Engineer: The target is a MarR family EPS-associated transcriptional regulator from Pseudomonadota.

Target sequence: MPDANKHTAKALTDDLTFQALRQLQANPRLSQRQLARALGISLGKTNYCLRALIARGLVKAENFRTSKNKLAYAYLLTPEGIDAKARITARFLKRKQAEYDALKVELEQLLAEAQADGLID

Starting nanobody: QLQLVETGGGLVKPGGSLRLSCVVSGFTVGDYWMAWVRQAPGKELEWVSSILQSLGLIYYEDSVKGRFTISTDNAKNTLYLQMSSLKPEDTAVYYCARASDDTNEMAYWGQGTQVTVSS

Analyst: All structures and outcomes here are computed predictions, untested by experiment.

Engineer: Numbering each chain sequentially, what does W33G/L55F/E105K do to the binder?

Analyst: It brings a large predicted loss. In the baseline, binder W33 lies against target A61 and Y73 and hydrogen-bonds to Y75, binder L55 nestles among target Q32, N47, L50, R51 and Y75, and binder E105 touches target A72. The candidate has no reliable pose, and no single substitution can be blamed.

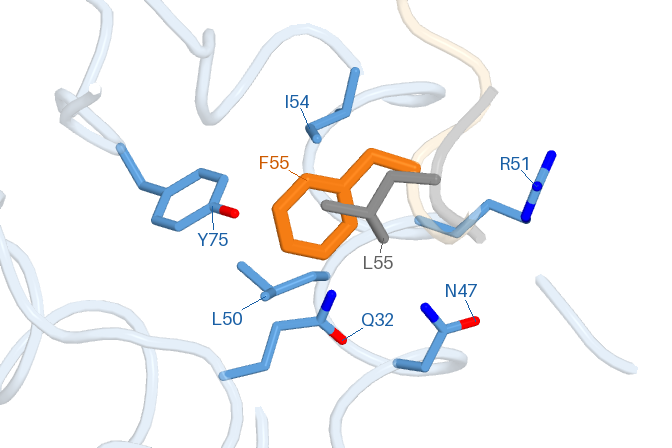
L55F is overlaid on the earlier pose, with the old side chain gray, the new one orange, and target residues including Q32, L50 and Y75 blue. In every panel, a dashed line is a polar contact in that particular model; the text counts only contacts that most of the models share.

Engineer: And W33L alone?

Analyst: Predicted affinity falls sharply. Leucine in this CDR1 position presumably cannot replace the broad ring against target A61 and Y73, though its own placement is uncertain.

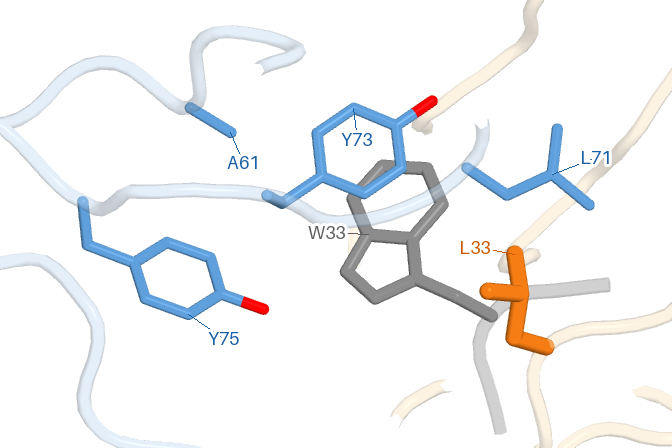
W33L is shown with target A61, Y73 and Y75.

Engineer: How about W33I/S50I/E105Q?

Analyst: It ranks far lower. Besides losing the tryptophan, it removes the CDR2 hydroxyl that bonds to target Y73 and alters the CDR3 residue beside target A72. The new contacts are unresolved.

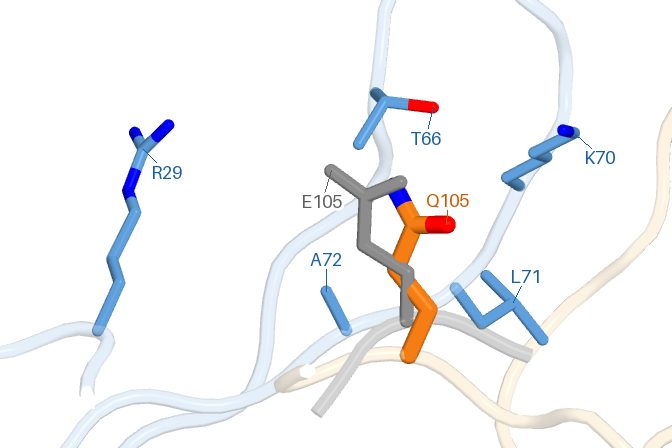
E105Q appears with target K70, L71 and A72.

Engineer: What about L55Y?

Analyst: That is predicted to diminish binding. Tyrosine may be too bulky for the CDR2 leucine's niche by target L50, R51 and Y75, but there is no dependable pose to confirm it.

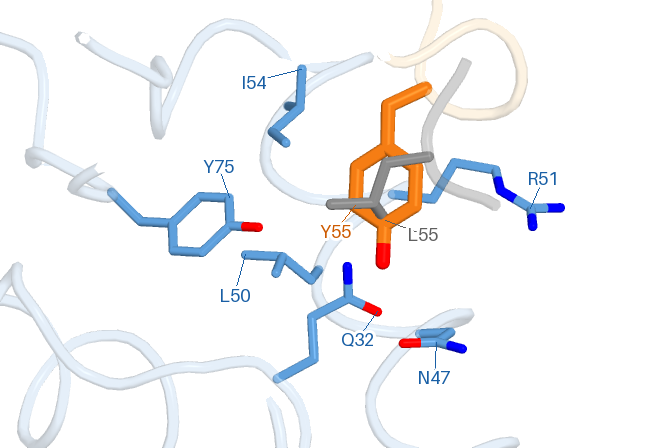
L55Y is drawn among target L50, R51 and Y75.

Engineer: And S50I/D102A/E105D?

Analyst: The predicted loss is large. The binder gives up the S50 hydroxyl and the D102 charge that pairs with target R37, and shortens the side chain against target A72. Its placement is uncertain, and the effects cannot be separated.

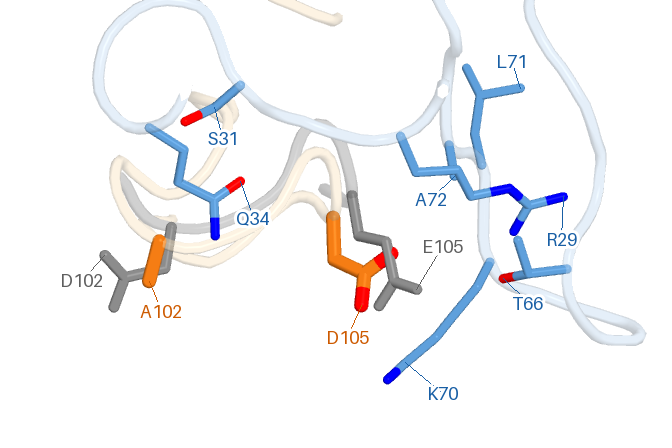
D102A and E105D appear with target Q34, K70 and A72.

Engineer: How does Y32H/W33F/N104L compare?

Analyst: It ranks lower. In the baseline, binder Y32 hydrogen-bonds to target R33, binder W33 to target Y75, and binder N104 to the backbone of target L30 and Y73. Phenylalanine and leucine side chains cannot form such bonds, which may matter, but without a settled pose the cause remains open.

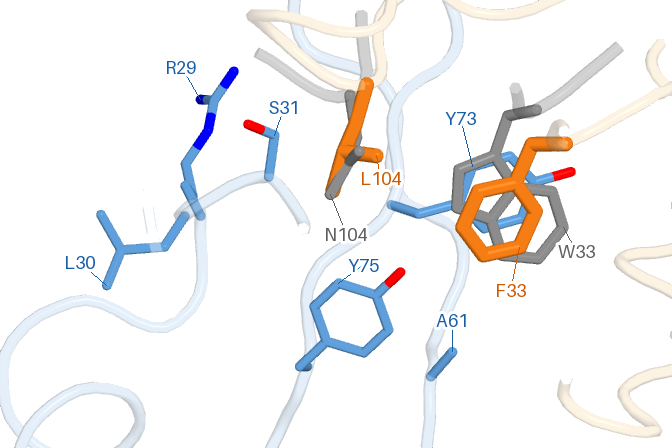
N104L and W33F are shown with target L30, A61, Y73 and Y75.

Engineer: What does L52D do?

Analyst: It gives a large predicted gain and becomes the baseline. The CDR2 leucine only grazes target Q32 and Y75, and aspartate only grazes Q32, so local contacts don't explain it. Elsewhere, binder V37 now meets target L71, binder W47 meets target N63, and binder E44 switches its salt bridge from target K68 to R65, while binder S50 leaves target Y73. The gain may come from this reseating.

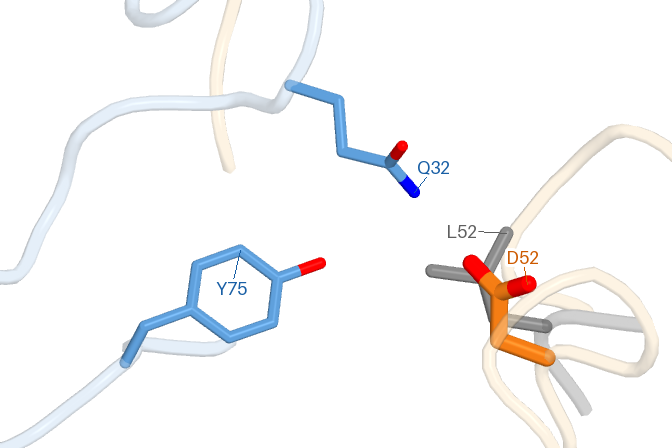
L52D is shown beside target Q32 and Y75.

Engineer: With D52 in place, how does L55F fare?

Analyst: Predicted affinity drops steeply. No trustworthy pose emerges, but as with tyrosine, a rigid ring may fit poorly where leucine contacts target Q32, L50, R51 and Y75.

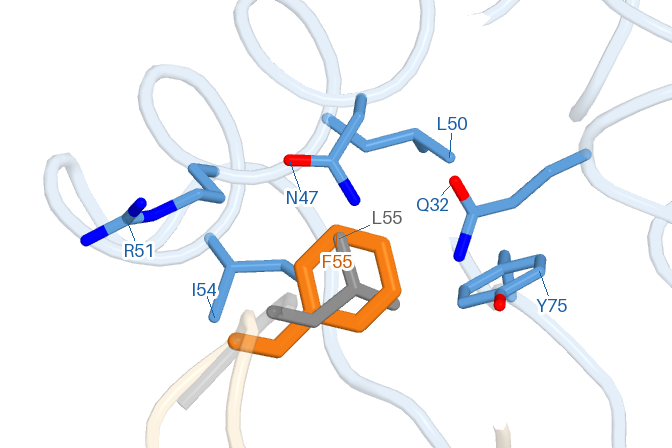
L55F is drawn with target Q32, L50, R51 and Y75.

Engineer: And D102Q?

Analyst: It ranks about level, so D102 stays. This CDR3 residue keeps its backbone hydrogen bond to target Q34 and adds one to S31. Contact through the backbone probably makes the side chain less important.

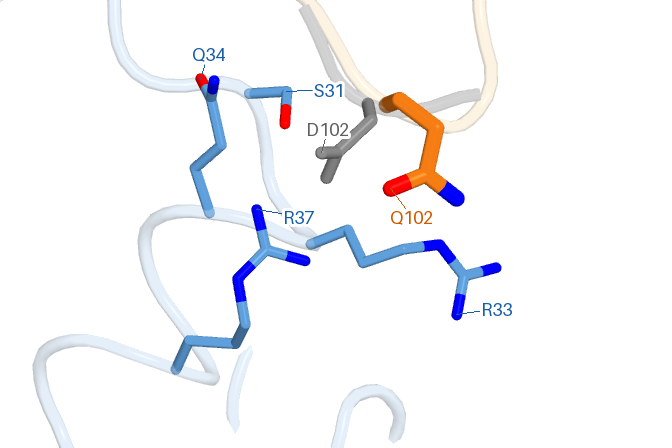
D102Q appears with target S31, Q34 and R37.

Engineer: What about S50N/D52I/L55D?

Analyst: It ranks far lower. Binder N50 keeps serine's bond to target N63, and I52 makes only glancing contact. D55 trades leucine's packing for a salt bridge with target R51, and binder S54 loses its bond to target N47. A charge pair may be poor compensation for that packing, though L55D is not isolated.

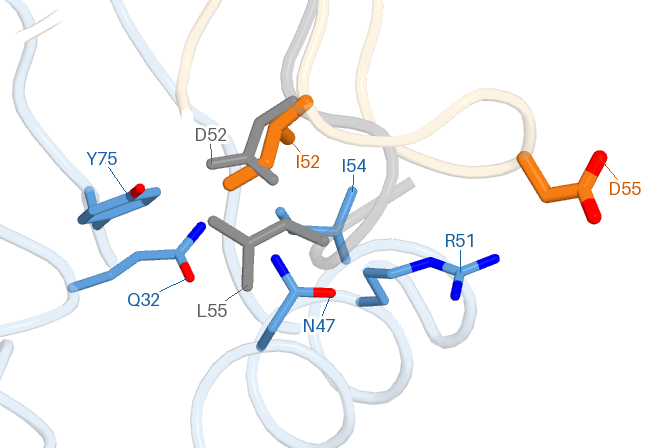
L55D and D52I appear near target Q32, N47 and R51, with the old binder overlaid on the new pose.

Engineer: And D52Y/L57I/D101G?

Analyst: It is predicted to diminish binding greatly. Binder Y52 gains a hydrogen bond to target Q32, I57 still touches target I54, and G101 keeps the backbone bond to target R33. However, the framework loses contacts with target L71, R65 and F64, which may contribute.

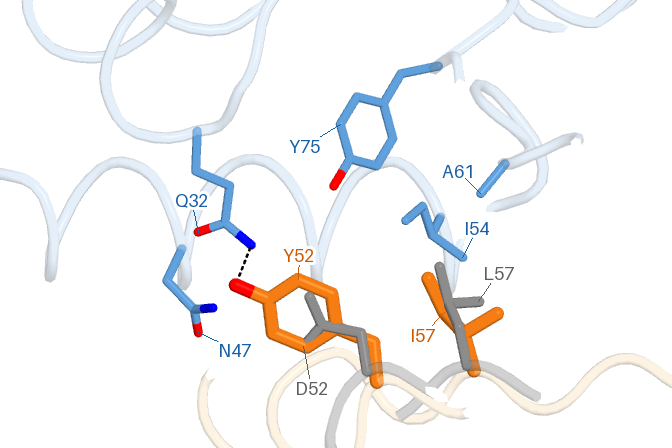
L57I and D52Y are shown with target Q32, I54 and A61.

Engineer: What happens with N104V?

Analyst: Predicted affinity falls a long way. Valine preserves this CDR3 position's packing against target R29 and Y73 and its main-chain pairing with Y73, but cannot make asparagine's side-chain hydrogen bond to the Y73 backbone. Binder W47 and W109 also lose contacts. The amide probably anchors the loop, and a new salt bridge from binder E105 to target K70 does not compensate.

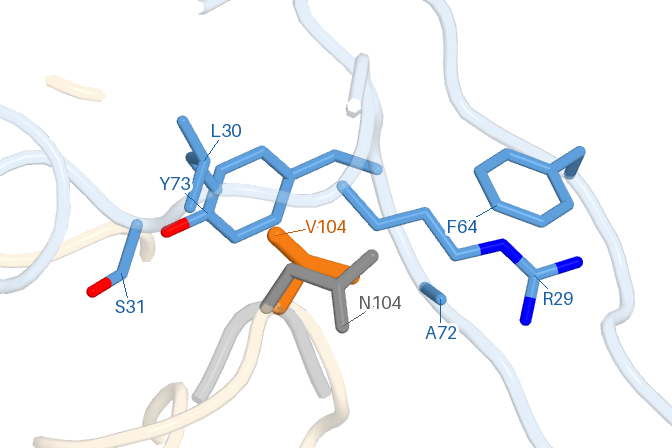
N104V is drawn with target R29, S31 and Y73.

Engineer: How about W33Y/A99M/N104E?

Analyst: That is a large predicted loss. All three original residues border target Y73, so crowding or misplaced charge there is plausible, but the candidate cannot be placed reliably.

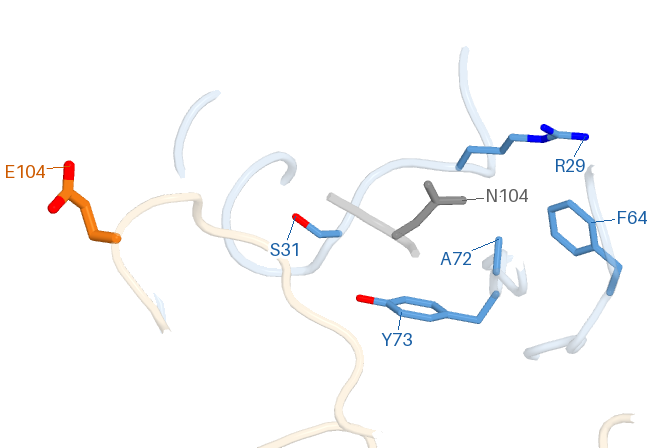
N104E is overlaid on the earlier pose near target R29 and Y73.

Engineer: And N104W?

Analyst: It ranks far lower. The pose is unresolved, but tryptophan lacks the small amide that reaches the target Y73 backbone and may not fit beside target R29.

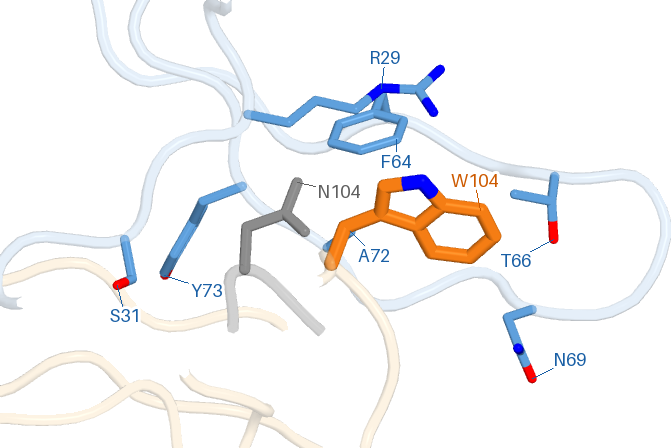
N104W appears with target R29, F64 and Y73.

Engineer: What does A99G do?

Analyst: Predicted affinity is essentially unchanged, and A99 stays. This CDR3 alanine only brushes target Y73 and glycine makes no lasting contact, so the methyl seems to add little.

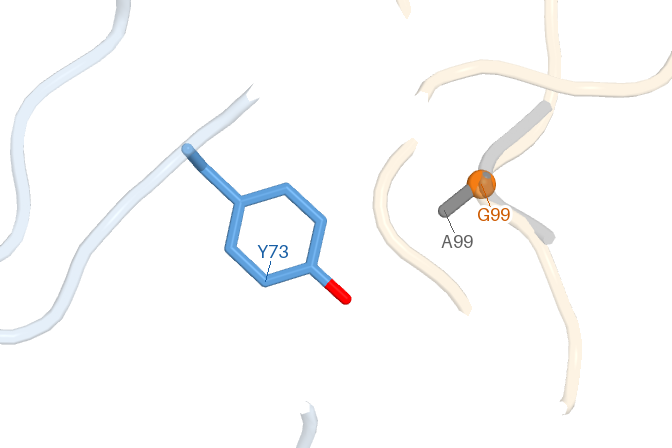
A99G is shown beside target Y73.

Engineer: And D52E?

Analyst: It ranks about the same, leaving D52 in the baseline. The longer glutamate hydrogen-bonds to target Q32, and binder S50 returns to target Y73, but the framework contacts gained with L52D disappear. These changes may offset each other, or those framework contacts may not be the whole explanation for the earlier gain.

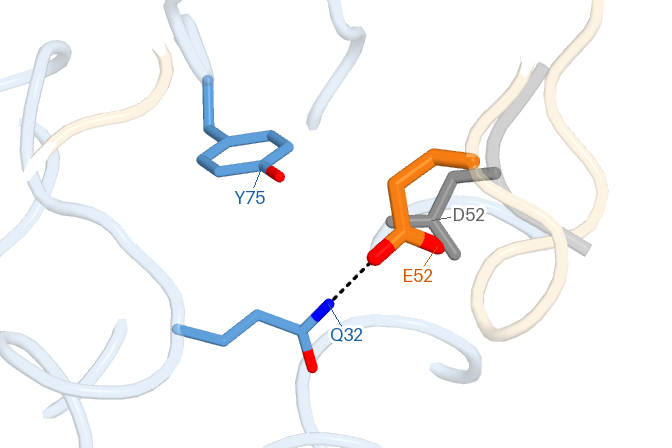
D52E is drawn with target Q32 and Y75.

Engineer: What about W33I by itself?

Analyst: It is predicted to diminish binding sharply. Isoleucine still touches target Y73 but loses the contact with A61 and the hydrogen bond to Y75. As with leucine, an aliphatic side chain seems a poor replacement for a flat ring.

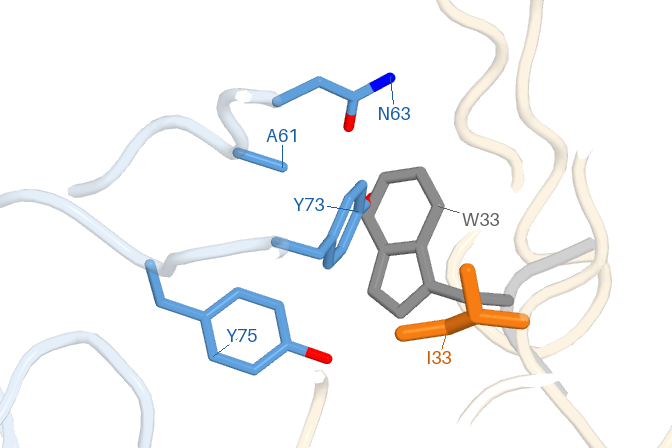
W33I appears with target A61, Y73 and Y75.

Engineer: How does S50R/L55E/D102S fare?

Analyst: It brings a large predicted loss. A long arginine replaces the small serine bonded to target N63, and glutamate puts a charge where leucine rests against target L50 and Y75. Either could be disruptive, perhaps more so than changing binder D102, which bonds to target Q34 through its backbone. The pose is too uncertain to tell.

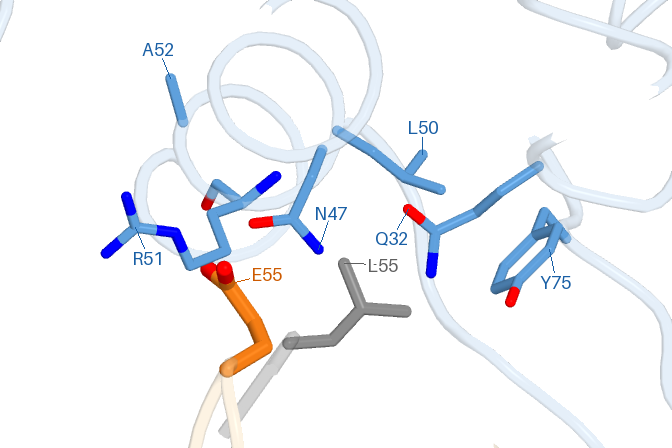
L55E is overlaid on the earlier pose among target Q32, L50, R51 and Y75.

Engineer: And W33F/D52I/Y59T?

Analyst: Predicted affinity rises, and this becomes the baseline. Binder F33 keeps a ring against target Y73 while giving up A61 and Y75, and I52 makes only light contact. T59 hydrogen-bonds to target N63, where tyrosine rested against it. Binder L57 now reaches target A61 and Y75, perhaps covering what tryptophan vacates, and binder L55 adds target N47. The gain belongs to the combination, since W33F and D52I each also occur in lower-ranking candidates and Y59T never appears alone.

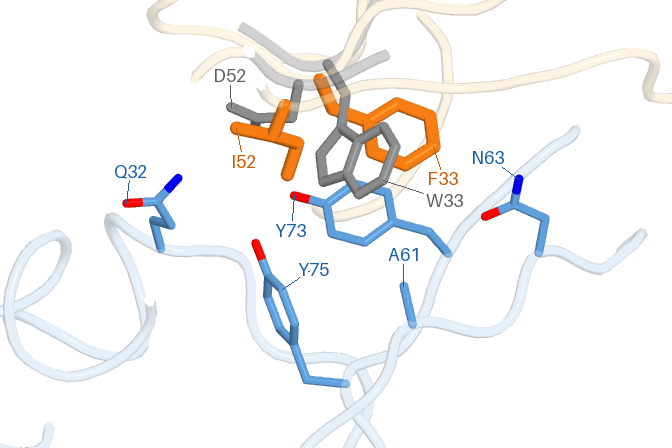
W33F and D52I are shown with target Q32, A61, Y73 and Y75.

Engineer: Which design ranks highest overall?

Analyst: That candidate, which differs from the start by W33F/L52I/Y59T. It ranks far above the starting nanobody, with moderate confidence in its predicted interface.

Its sequence: QLQLVETGGGLVKPGGSLRLSCVVSGFTVGDYFMAWVRQAPGKELEWVSSIIQSLGLITYEDSVKGRFTISTDNAKNTLYLQMSSLKPEDTAVYYCARASDDTNEMAYWGQGTQVTVSS

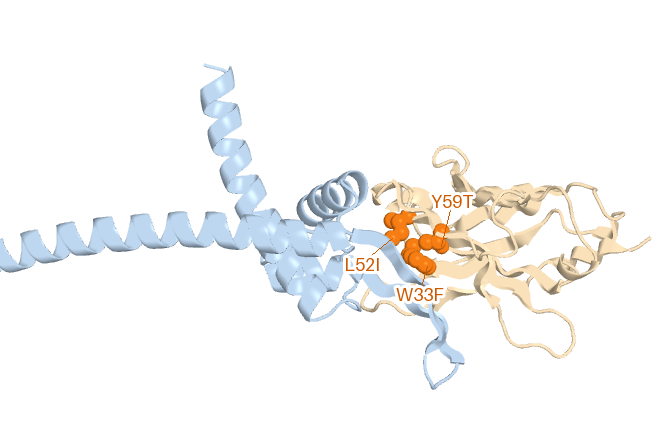
The whole complex shows the target in pale blue, the binder in pale orange, and side chains that differ from the start as orange spheres.

Engineer: What does this target want from a binder?

Analyst: The predictions favor tryptophan or, in a suitable combination, phenylalanine at binder position 33 against target Y73. They favor leucine at 55 among target L50, R51 and Y75, and asparagine at 104 bonding to the target backbone. Hydrophobic binder V37, W47, M106 and W109 surround target L71, binder L57 covers target I54, A61 and Y75, and the small hydroxyl side chains of binder S50 and T59 bond to target N63.

Binder positions 99 and 102 tolerate the single substitutions tried. Position 52 does well with aspartate or glutamate, although isoleucine in the top design suggests charge is not required. The predictions disfavor aliphatic residues at 33, rings and probably acids at 55, and hydrophobic replacements for the amide at 104.